Side-chain substitutions in a nanobody against an Actinoplanes Tim44-like protein

The target was a Tim44-like domain-containing protein from Actinoplanes, possibly just one domain of the full protein. Its binding site combined a helix face with neighbouring strands and loops, where hydrophobic side chains lay among charged ones. All structures here, and every verdict on whether a change helped, hurt or did nothing to binding, were computed rather than measured.

Target sequence: MLVSLYDDATEIKRTDPNIVLVEFLGAYLTDRDDQEAELYSCKAGVEFSQLREFRDEVKRVEVNYSVGIVVAWKNLSIQVLGNRATARVDIVRTISGGGEETFDPWKFEMSDEDGWRVCSADPA

Starting nanobody (VHH, 116 residues): EVQLVESGGGLVQPGRSLTLSCAASGFPVSTATLGWYRQAPGKQRELVATIYDKLHFYADSVKGRFTISRDNAKNSIYLQMNSLRPEDTALYYCAATLFGDPDRYWGQGTQVTVSS

The two are predicted to dock like this:
């Protein structure tokens, strides 16, 4: 048998904590897809309760006021120490059709668990 | 208990200005999403303006004429209405959405009538 057997259905690279955090933010805040976000999350001990409250609040405002809210991020900075990393990022909200932006600083804790993963998110 | 009490409505001539106030109690306005709605006779209630954190939204029919604002120290919300038109005649309601609460809270309304 000369053909190596491998599963290439989904290839997730977790070697760069910047890429992992961006993929997590896209899944969690843009797609609002918990299953997709879990692919970039720590295997145990995750603490996303405050980020979930943020996401739920955005959704409540959208529904109650019939507005669209775009959630993005800027100014990502990661400091790595061993198998741990701390990331700071400004989460940005905009009402669709508006010109104003908010900048909310957040802090993410990451761990290298056979690849980088996001373990917690808290307002900074 | 959450309460919203509107005031400042009245009869005004077209082209004039009016300021509506909404006194909130039972929650800090600083942590809530706030809005003004209006309902004209025979019509559905419609959103006029919203303040969400630092973000402002205005319905197209009032953009450039109305301004929503918040005073955290007085725990109050305002709607400055300039260049009023007969079409702005309606019962105006203050509304709030509180953090972590699925319910939307309403005031009793204040009448604005724009007539020559």
């Amino acid at each position: 048998m000369l053909v190596s057997l491998y599963d290439d259905a989904t290839e997730i690279k977790r070697t760069d904590p910047n890429i992992v955090l961006v993929e997590f933010l896209g899944a969690y805040l843009t797609d609002r897809d918990d299953q997709e976000a879990e692919l970039y999350s720590c295997k145990a001990g995750v603490e996303f309760s405050q980020l979930r409250e943020f996401r739920d609040e955005v959704k409540r405002v959208e529904v109650n006021y019939s507005v669209g809210i775009v959630v993005a991020w800027k100014n990502l900075s990661i400091q790595v120490l061993g198998n741990r990393a701390t990331a700071r990022v400004d989460i940005v909200r905009t009402i669709s059709g508006g010109g104003e932006e908010t900048f909310d600083p957040w802090k993410f804790e990451m761990s290298d668990e056979d690849g980088w993963r996001v373990c917690s998110a808290d307002p900074a | 208990e959450v309460q919203l009490v509107e005031s400042g409505g009245g009869l005004v001539q077209p082209g004039r200005s009016l300021t509506l106030s909404c006194a909130a109690s039972g929650f800090p306005v600083s942590t809530a999403t706030l809005g003004w709605y209006r309902q004209a006779p025979g019509k559905q209630r419609e959103l006029v303006a919203t303040i969400y954190d630092k973000l402002h939204f205005y319905a197209d029919s009032v953009k450039g004429r109305f301004t929503i604002s918040r005073d955290n120290a007085k725990n109050s919300i305002y709607l400055q209405m300039n260049s009023l038109r007969p079409e702005d005649t309606a019962l105006y309601y203050c509304a709030a959405t509180l953090f972590g609460d699925p319910d939307r809270y309403w005031g009793q309304g204040t009448q604005v009538t724009v007539s020559s």

Residues are numbered sequentially along each chain, without an antibody numbering scheme. In the starting model, the binder's CDR1, CDR3 and several framework residues met the target helix from E53 to Y65, while CDR2 reached across to the target's R93, I95 and E100. Each mutant was built on and compared with the best design up to that point, called the parent sequence.

D53E, in CDR2, was checked in silico and looked like a major downgrade. The binder's D53 had packed against the target's R93 and formed a salt bridge with it, while lying close to the target's negatively charged D104. With glutamate, the complex could not be modelled reliably. The charge was unchanged, so the extra methylene may have misplaced the carboxylate relative to R93 or pushed it toward D104.

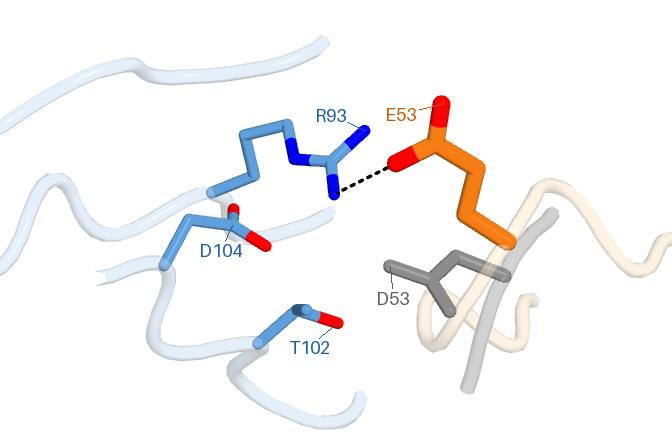
D53E near the target's R93, T102 and D104, with the old side chain in gray, the new one in orange and target residues in blue. Each close-up shows one of several predicted models, with close polar atoms joined by dashes; only those that persist from model to model count as bonds in the text.

Once P102D was introduced in CDR3, the predicted interaction strengthened. Proline had only grazed the target's R60 and N64, whereas aspartate formed a salt bridge with R60. The binder's G100 also gained a backbone hydrogen bond to the target's E57. The complementary charge probably helped, and removing proline's backbone restriction may have let the loop settle against the helix. This mutant became the parent sequence.

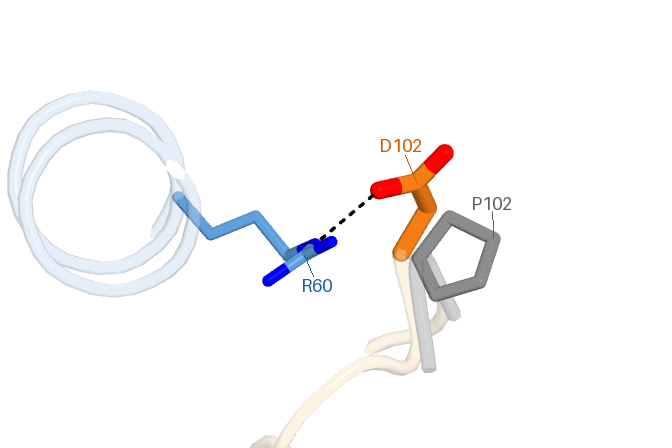
P102D beside the target's R60.

Variant F57V, in CDR2, showed a loss in computed affinity. The binder's phenylalanine had rested on the target's V67 and I95, and valine still reached both. Since the partners were the same, the likely difference was that a small branched side chain covered less of this hydrophobic patch than a ring did. F57 was kept.

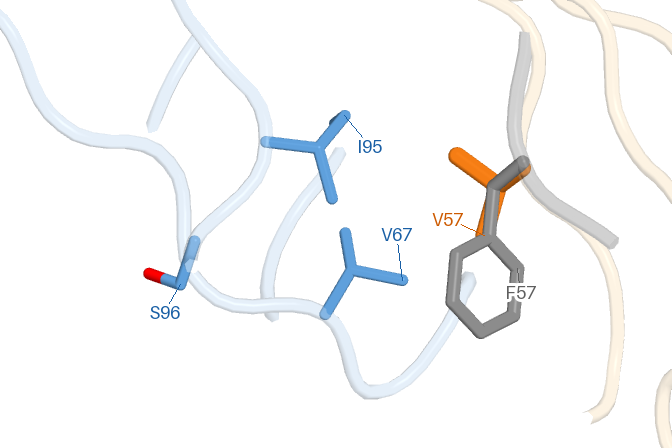
F57V with the target's V67, I95 and S96.

For the T33W mutant, in CDR1, binding was expected to be much weaker than that of the parent sequence. Threonine had fitted against the target's V61 and Y65, with a backbone hydrogen bond to Y65. Tryptophan left no trustworthy bound arrangement, presumably because an indole needed far more room than was available so close to the helix.

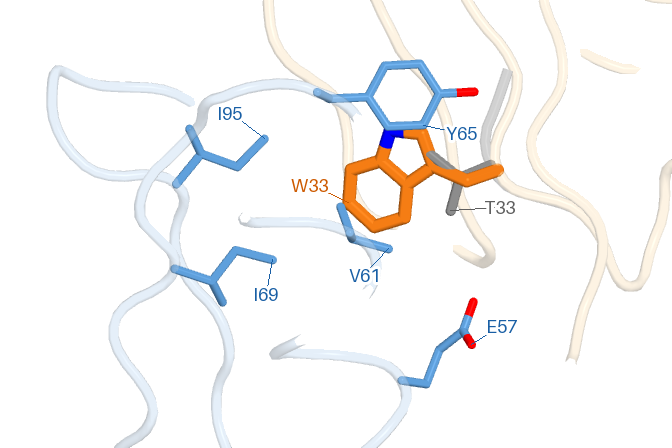
T33W among the target's E57, V61, Y65, I69 and I95.

After T50R, in CDR2, the modelled affinity was far lower. The binder's T50 had also lain against the target's Y65, and the arginine mutant could not be placed on the target with confidence. A plausible reading is that a long, charged side chain was both crowded and poorly solvated where a compact threonine had fitted.

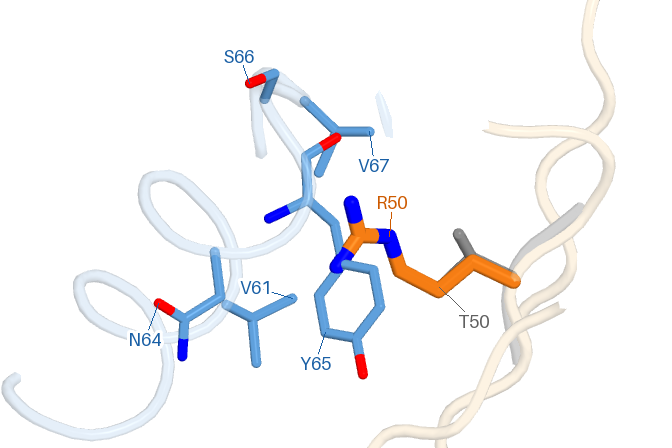
T50R laid onto the earlier design's pose, near the target's V61, N64, Y65 and V67.

Under H56T, also in CDR2, predicted binding was worse. Histidine had made two hydrogen bonds to the target's E100, one through the backbone, and had packed against that residue. Threonine retained both bonds but lost the packing. This suggested that the imidazole ring contributed through its surface as well as its polarity, so preserving the hydrogen bonds was not enough.

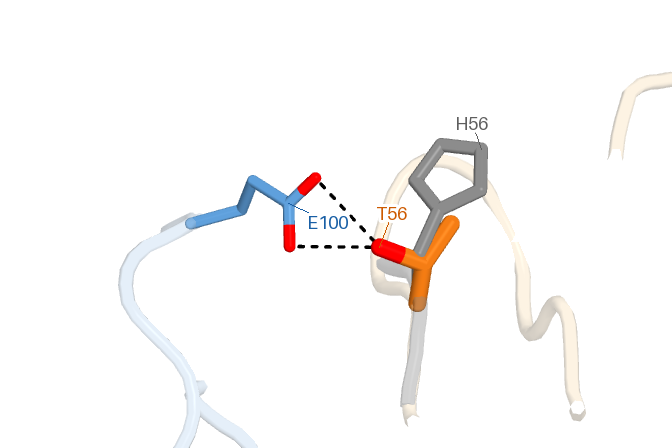
H56T next to the target's E100.

L55N, one position earlier in CDR2, looked like a severe downgrade in silico. Leucine had touched six target residues in two stretches of chain: R93, T94 and I95, and E100, E101 and T102. Asparagine gave no dependable model of the complex. Although several of those partners are charged, their side chains have aliphatic stems, and the pocket they lined probably suited a hydrocarbon better than an amide that had to shed water.

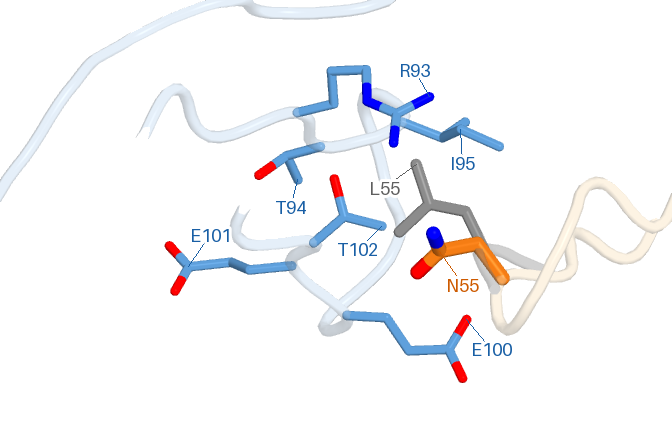
L55N superimposed on the earlier design's pose, with the target's R93 to I95 and E100 to T102.

With Y52W introduced in CDR2, the modelled interaction weakened. Tyrosine had contacted the target's V61, I69 and R93 and hydrogen bonded to R93. Tryptophan kept that packing and reached the target's E57 and V58 too, but the hydrogen bond was gone. Elsewhere, the binder's Y37 lost its hydrogen bond to the backbone of the target's N64, and the binder's L55 lost contact with the target's T94. The larger ring may have gained its new neighbours by shifting the rest of the interface.

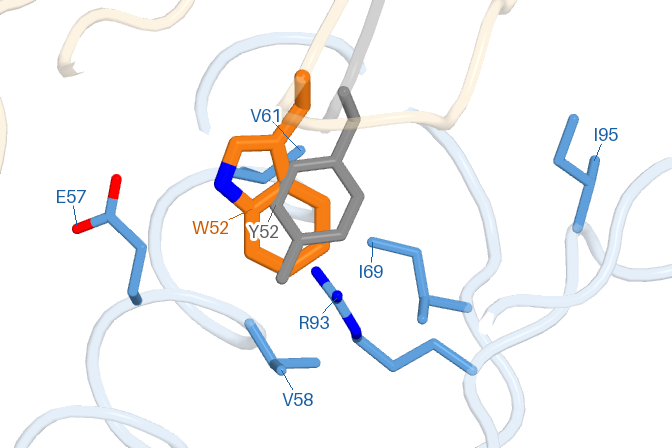
Y52W surrounded by the target's E57, V58, V61, I69, R93 and I95.

Variant Y52N, evaluated against the target, showed a large loss in predicted affinity. No convincing complex emerged, so there were no new contacts to inspect. Asparagine can form hydrogen bonds, but it was probably too short to replace tyrosine's bond to the target's R93, and too small and polar to cover V61 and I69.

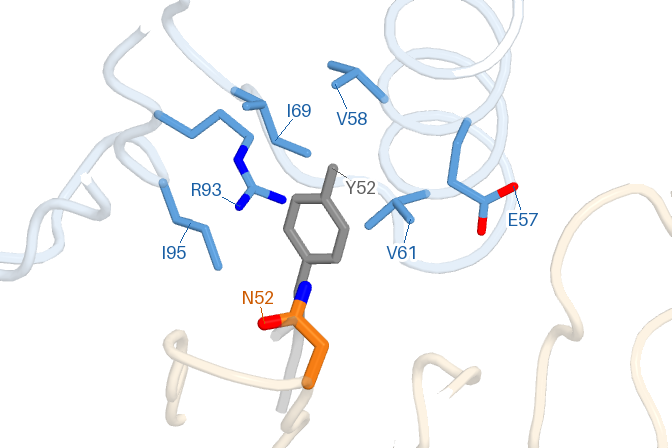
Y52N placed on the earlier design's pose, with target residues including V61, I69 and R93.

For L55V, binding was expected to be far weaker than the parent sequence's. Leucine's broad contact with the target around I95 and E100 again gave way to an uncertain placement of the binder. Taken with L55N, this implied that the pocket needed reach and shape as well as hydrophobicity. Valine is one carbon shorter and branches right beside the backbone.

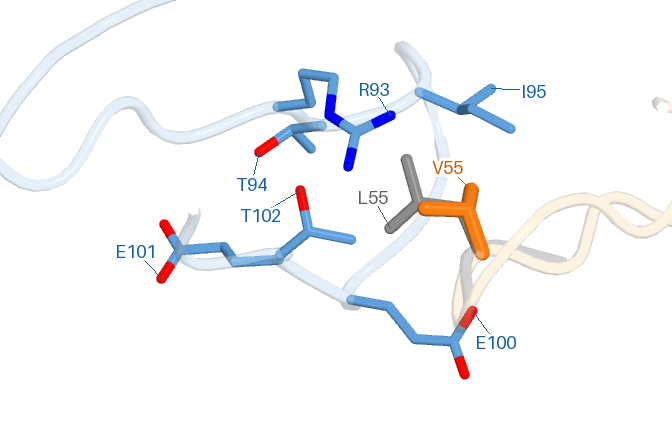
L55V overlaid on the earlier design's pose, with the target's R93 to I95 and E100 to T102.

After F99R, in CDR3, the computed affinity was about the same. Phenylalanine had lain across the target's E53 and E57. Arginine only brushed E57 and formed no salt bridge with either glutamate, and the binder's G100 lost its backbone hydrogen bond to E57. The contacts alone did not explain the tie, although general attraction to this acidic patch may have offset the losses. The parent sequence kept F99.

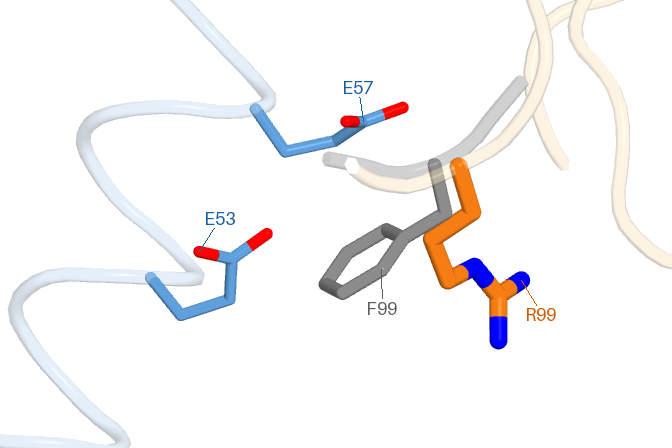
F99R alongside the target's E53 and E57.

Under A95V, at the base of CDR3, modelled binding was better. Alanine had scarcely reached the target's Y65, whereas valine packed against it. The two added methyl groups seem to have filled a small gap beside the ring without disturbing other contacts. The substitution was carried forward, making the parent sequence A95V+P102D.

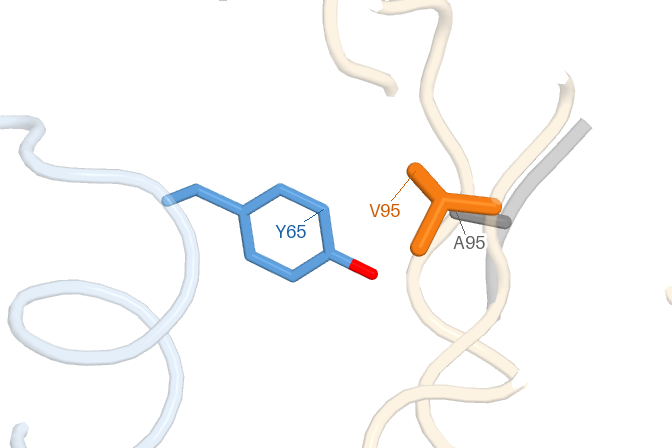
A95V beside the target's Y65.

T97L, in CDR3, was checked in silico and looked like an upgrade. Threonine had engaged only the target's Y65, through packing and two hydrogen bonds. Leucine gave up the side-chain hydrogen bond, kept the backbone one and spread over the target's R60, V61, N64 and Y65. Around it, the binder's R104 gained contact with Y65, and its D102 exchanged the salt bridge to R60 for a backbone hydrogen bond to N64. Broader coverage of the helix apparently outweighed the lost polar contacts. The parent sequence became A95V+T97L+P102D.

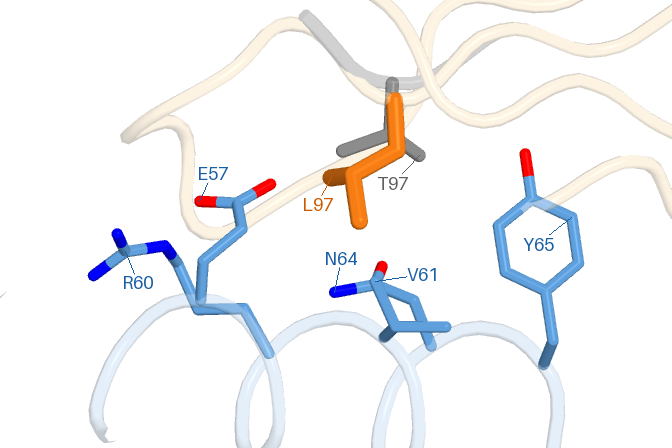
T97L against the target's E57, R60, V61, N64 and Y65.

Once Y52F was introduced in CDR2, the predicted interaction weakened. Phenylalanine preserved the packing on the target's V61, I69 and R93 and added V58, but had no hydroxyl to bond with R93. This was the cleanest indication that the hydrogen bond mattered. It also fitted the other mutants at this position, since both aromatic replacements lost the bond and did worse, while asparagine lacked the ring too and did far worse.

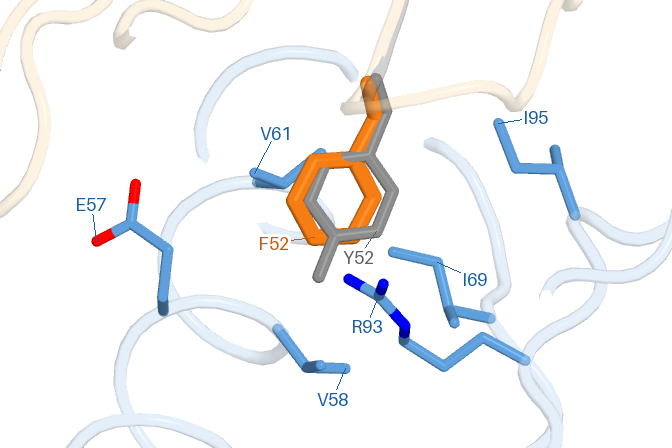
Y52F with the target's E57, V58, V61, I69, R93 and I95.

Variant R104K, in CDR3, showed essentially no change in computed affinity. Like arginine, lysine packed against the target's N64 and Y65 and hydrogen bonded to the N64 backbone. It added a bond to N64 through its own backbone, with no evident benefit. Either long, basic side chain seemed adequate here, and R104 stayed.

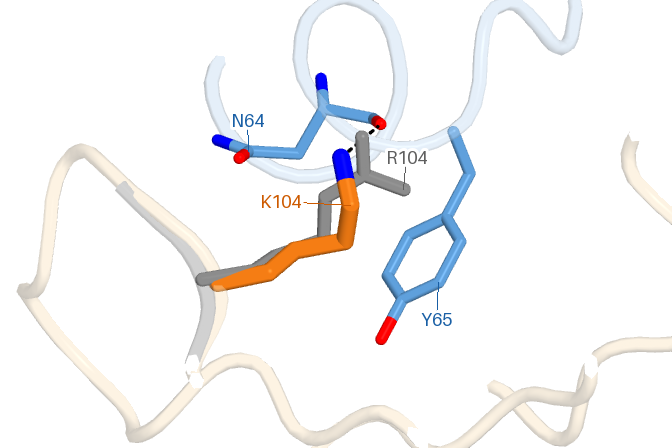
R104K near the target's N64 and Y65.

For V95L, binding was expected to fall far below that of the parent sequence. Leucine still packed on the target's Y65, and both it and the binder's G35 gained backbone hydrogen bonds to that residue. However, the binder's L97 lost its backbone bond to Y65, and R104 lost its packing there. The binder's D102 returned to the salt bridge with the target's R60 and let go of N64. The contacts did not fully account for so large a drop, but leucine may have overfilled a space that alanine underfilled, rearranging CDR3 around the tyrosine.

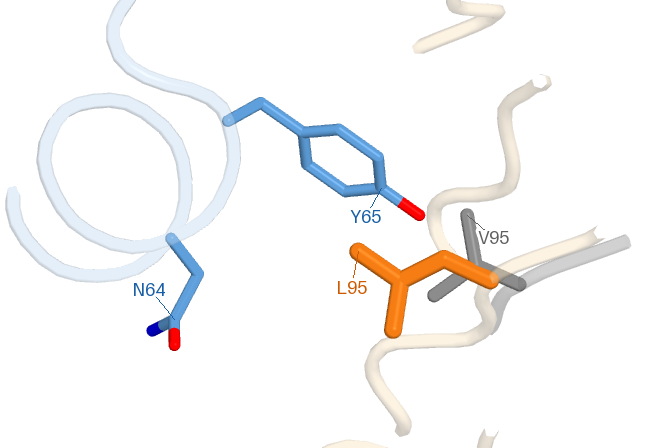
V95L next to the target's N64 and Y65.

After L97G, the predicted affinity was lower. Glycine kept the backbone hydrogen bond to the target's Y65 but none of leucine's packing along the helix, and the binder's V95 lost contact with Y65 as well. The binder's D102 again traded its bond to the target's N64 for the R60 salt bridge, which evidently did not compensate. Together with T97L, this pointed to side-chain packing as the main value of leucine here, though glycine may also have loosened the loop.

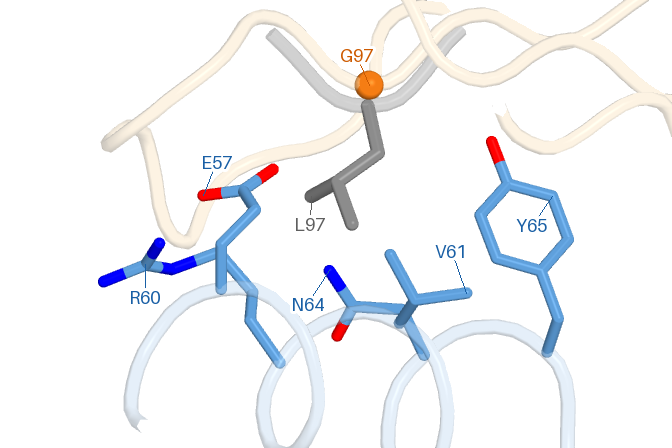
L97G with the target's E57, R60, V61, N64 and Y65.

The best design overall was A95V+T97L+P102D, with all three substitutions in CDR3. It was predicted to bind far better than the starting nanobody, and its interface was modelled with confidence.

Final sequence: EVQLVESGGGLVQPGRSLTLSCAASGFPVSTATLGWYRQAPGKQRELVATIYDKLHFYADSVKGRFTISRDNAKNSIYLQMNSLRPEDTALYYCVALLFGDDDRYWGQGTQVTVSS

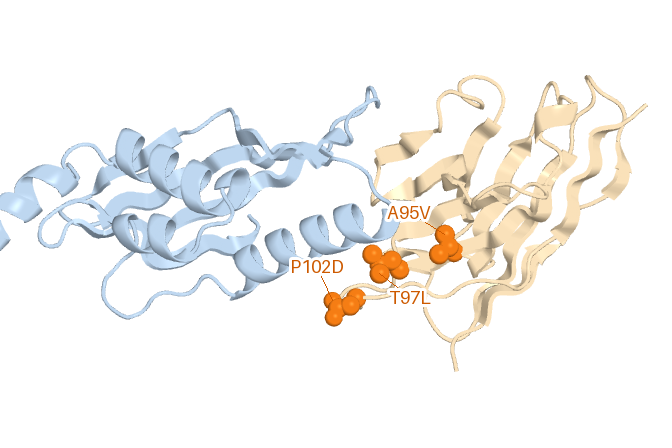
The whole final complex, with the target in pale blue, the binder in pale orange and the side chains of A95V+T97L+P102D as orange spheres.

On the target's helix, the predictions favored a binder that enclosed Y65 with closely sized side chains. That meant compact threonines at binder positions 33 and 50, valine at 95 and leucine at 97, with the framework residue Y37 also touching the tyrosine. Aspartate was preferred to proline at 102, although its salt bridge was absent from the final model. There was some latitude nearby, as position 99 tolerated arginine and 104 tolerated lysine.

On the neighbouring strands and loops, the predictions favored CDR2 as it stood. The binder's Y52 supplied both a ring and a hydrogen bond to the target's R93, and D53 offered that same arginine a short acidic partner. Leucine at 55 filled the pocket around the target's I95 and E100, histidine at 56 both packed and bonded with E100, and phenylalanine at 57 covered V67 and I95. The changes to avoid, by these predictions, were much larger residues at 33 or 50, an extra carbon at 53 or beyond valine at 95, loss of the tyrosine hydroxyl at 52, and smaller side chains at 52, 55, 56, 57 or 97.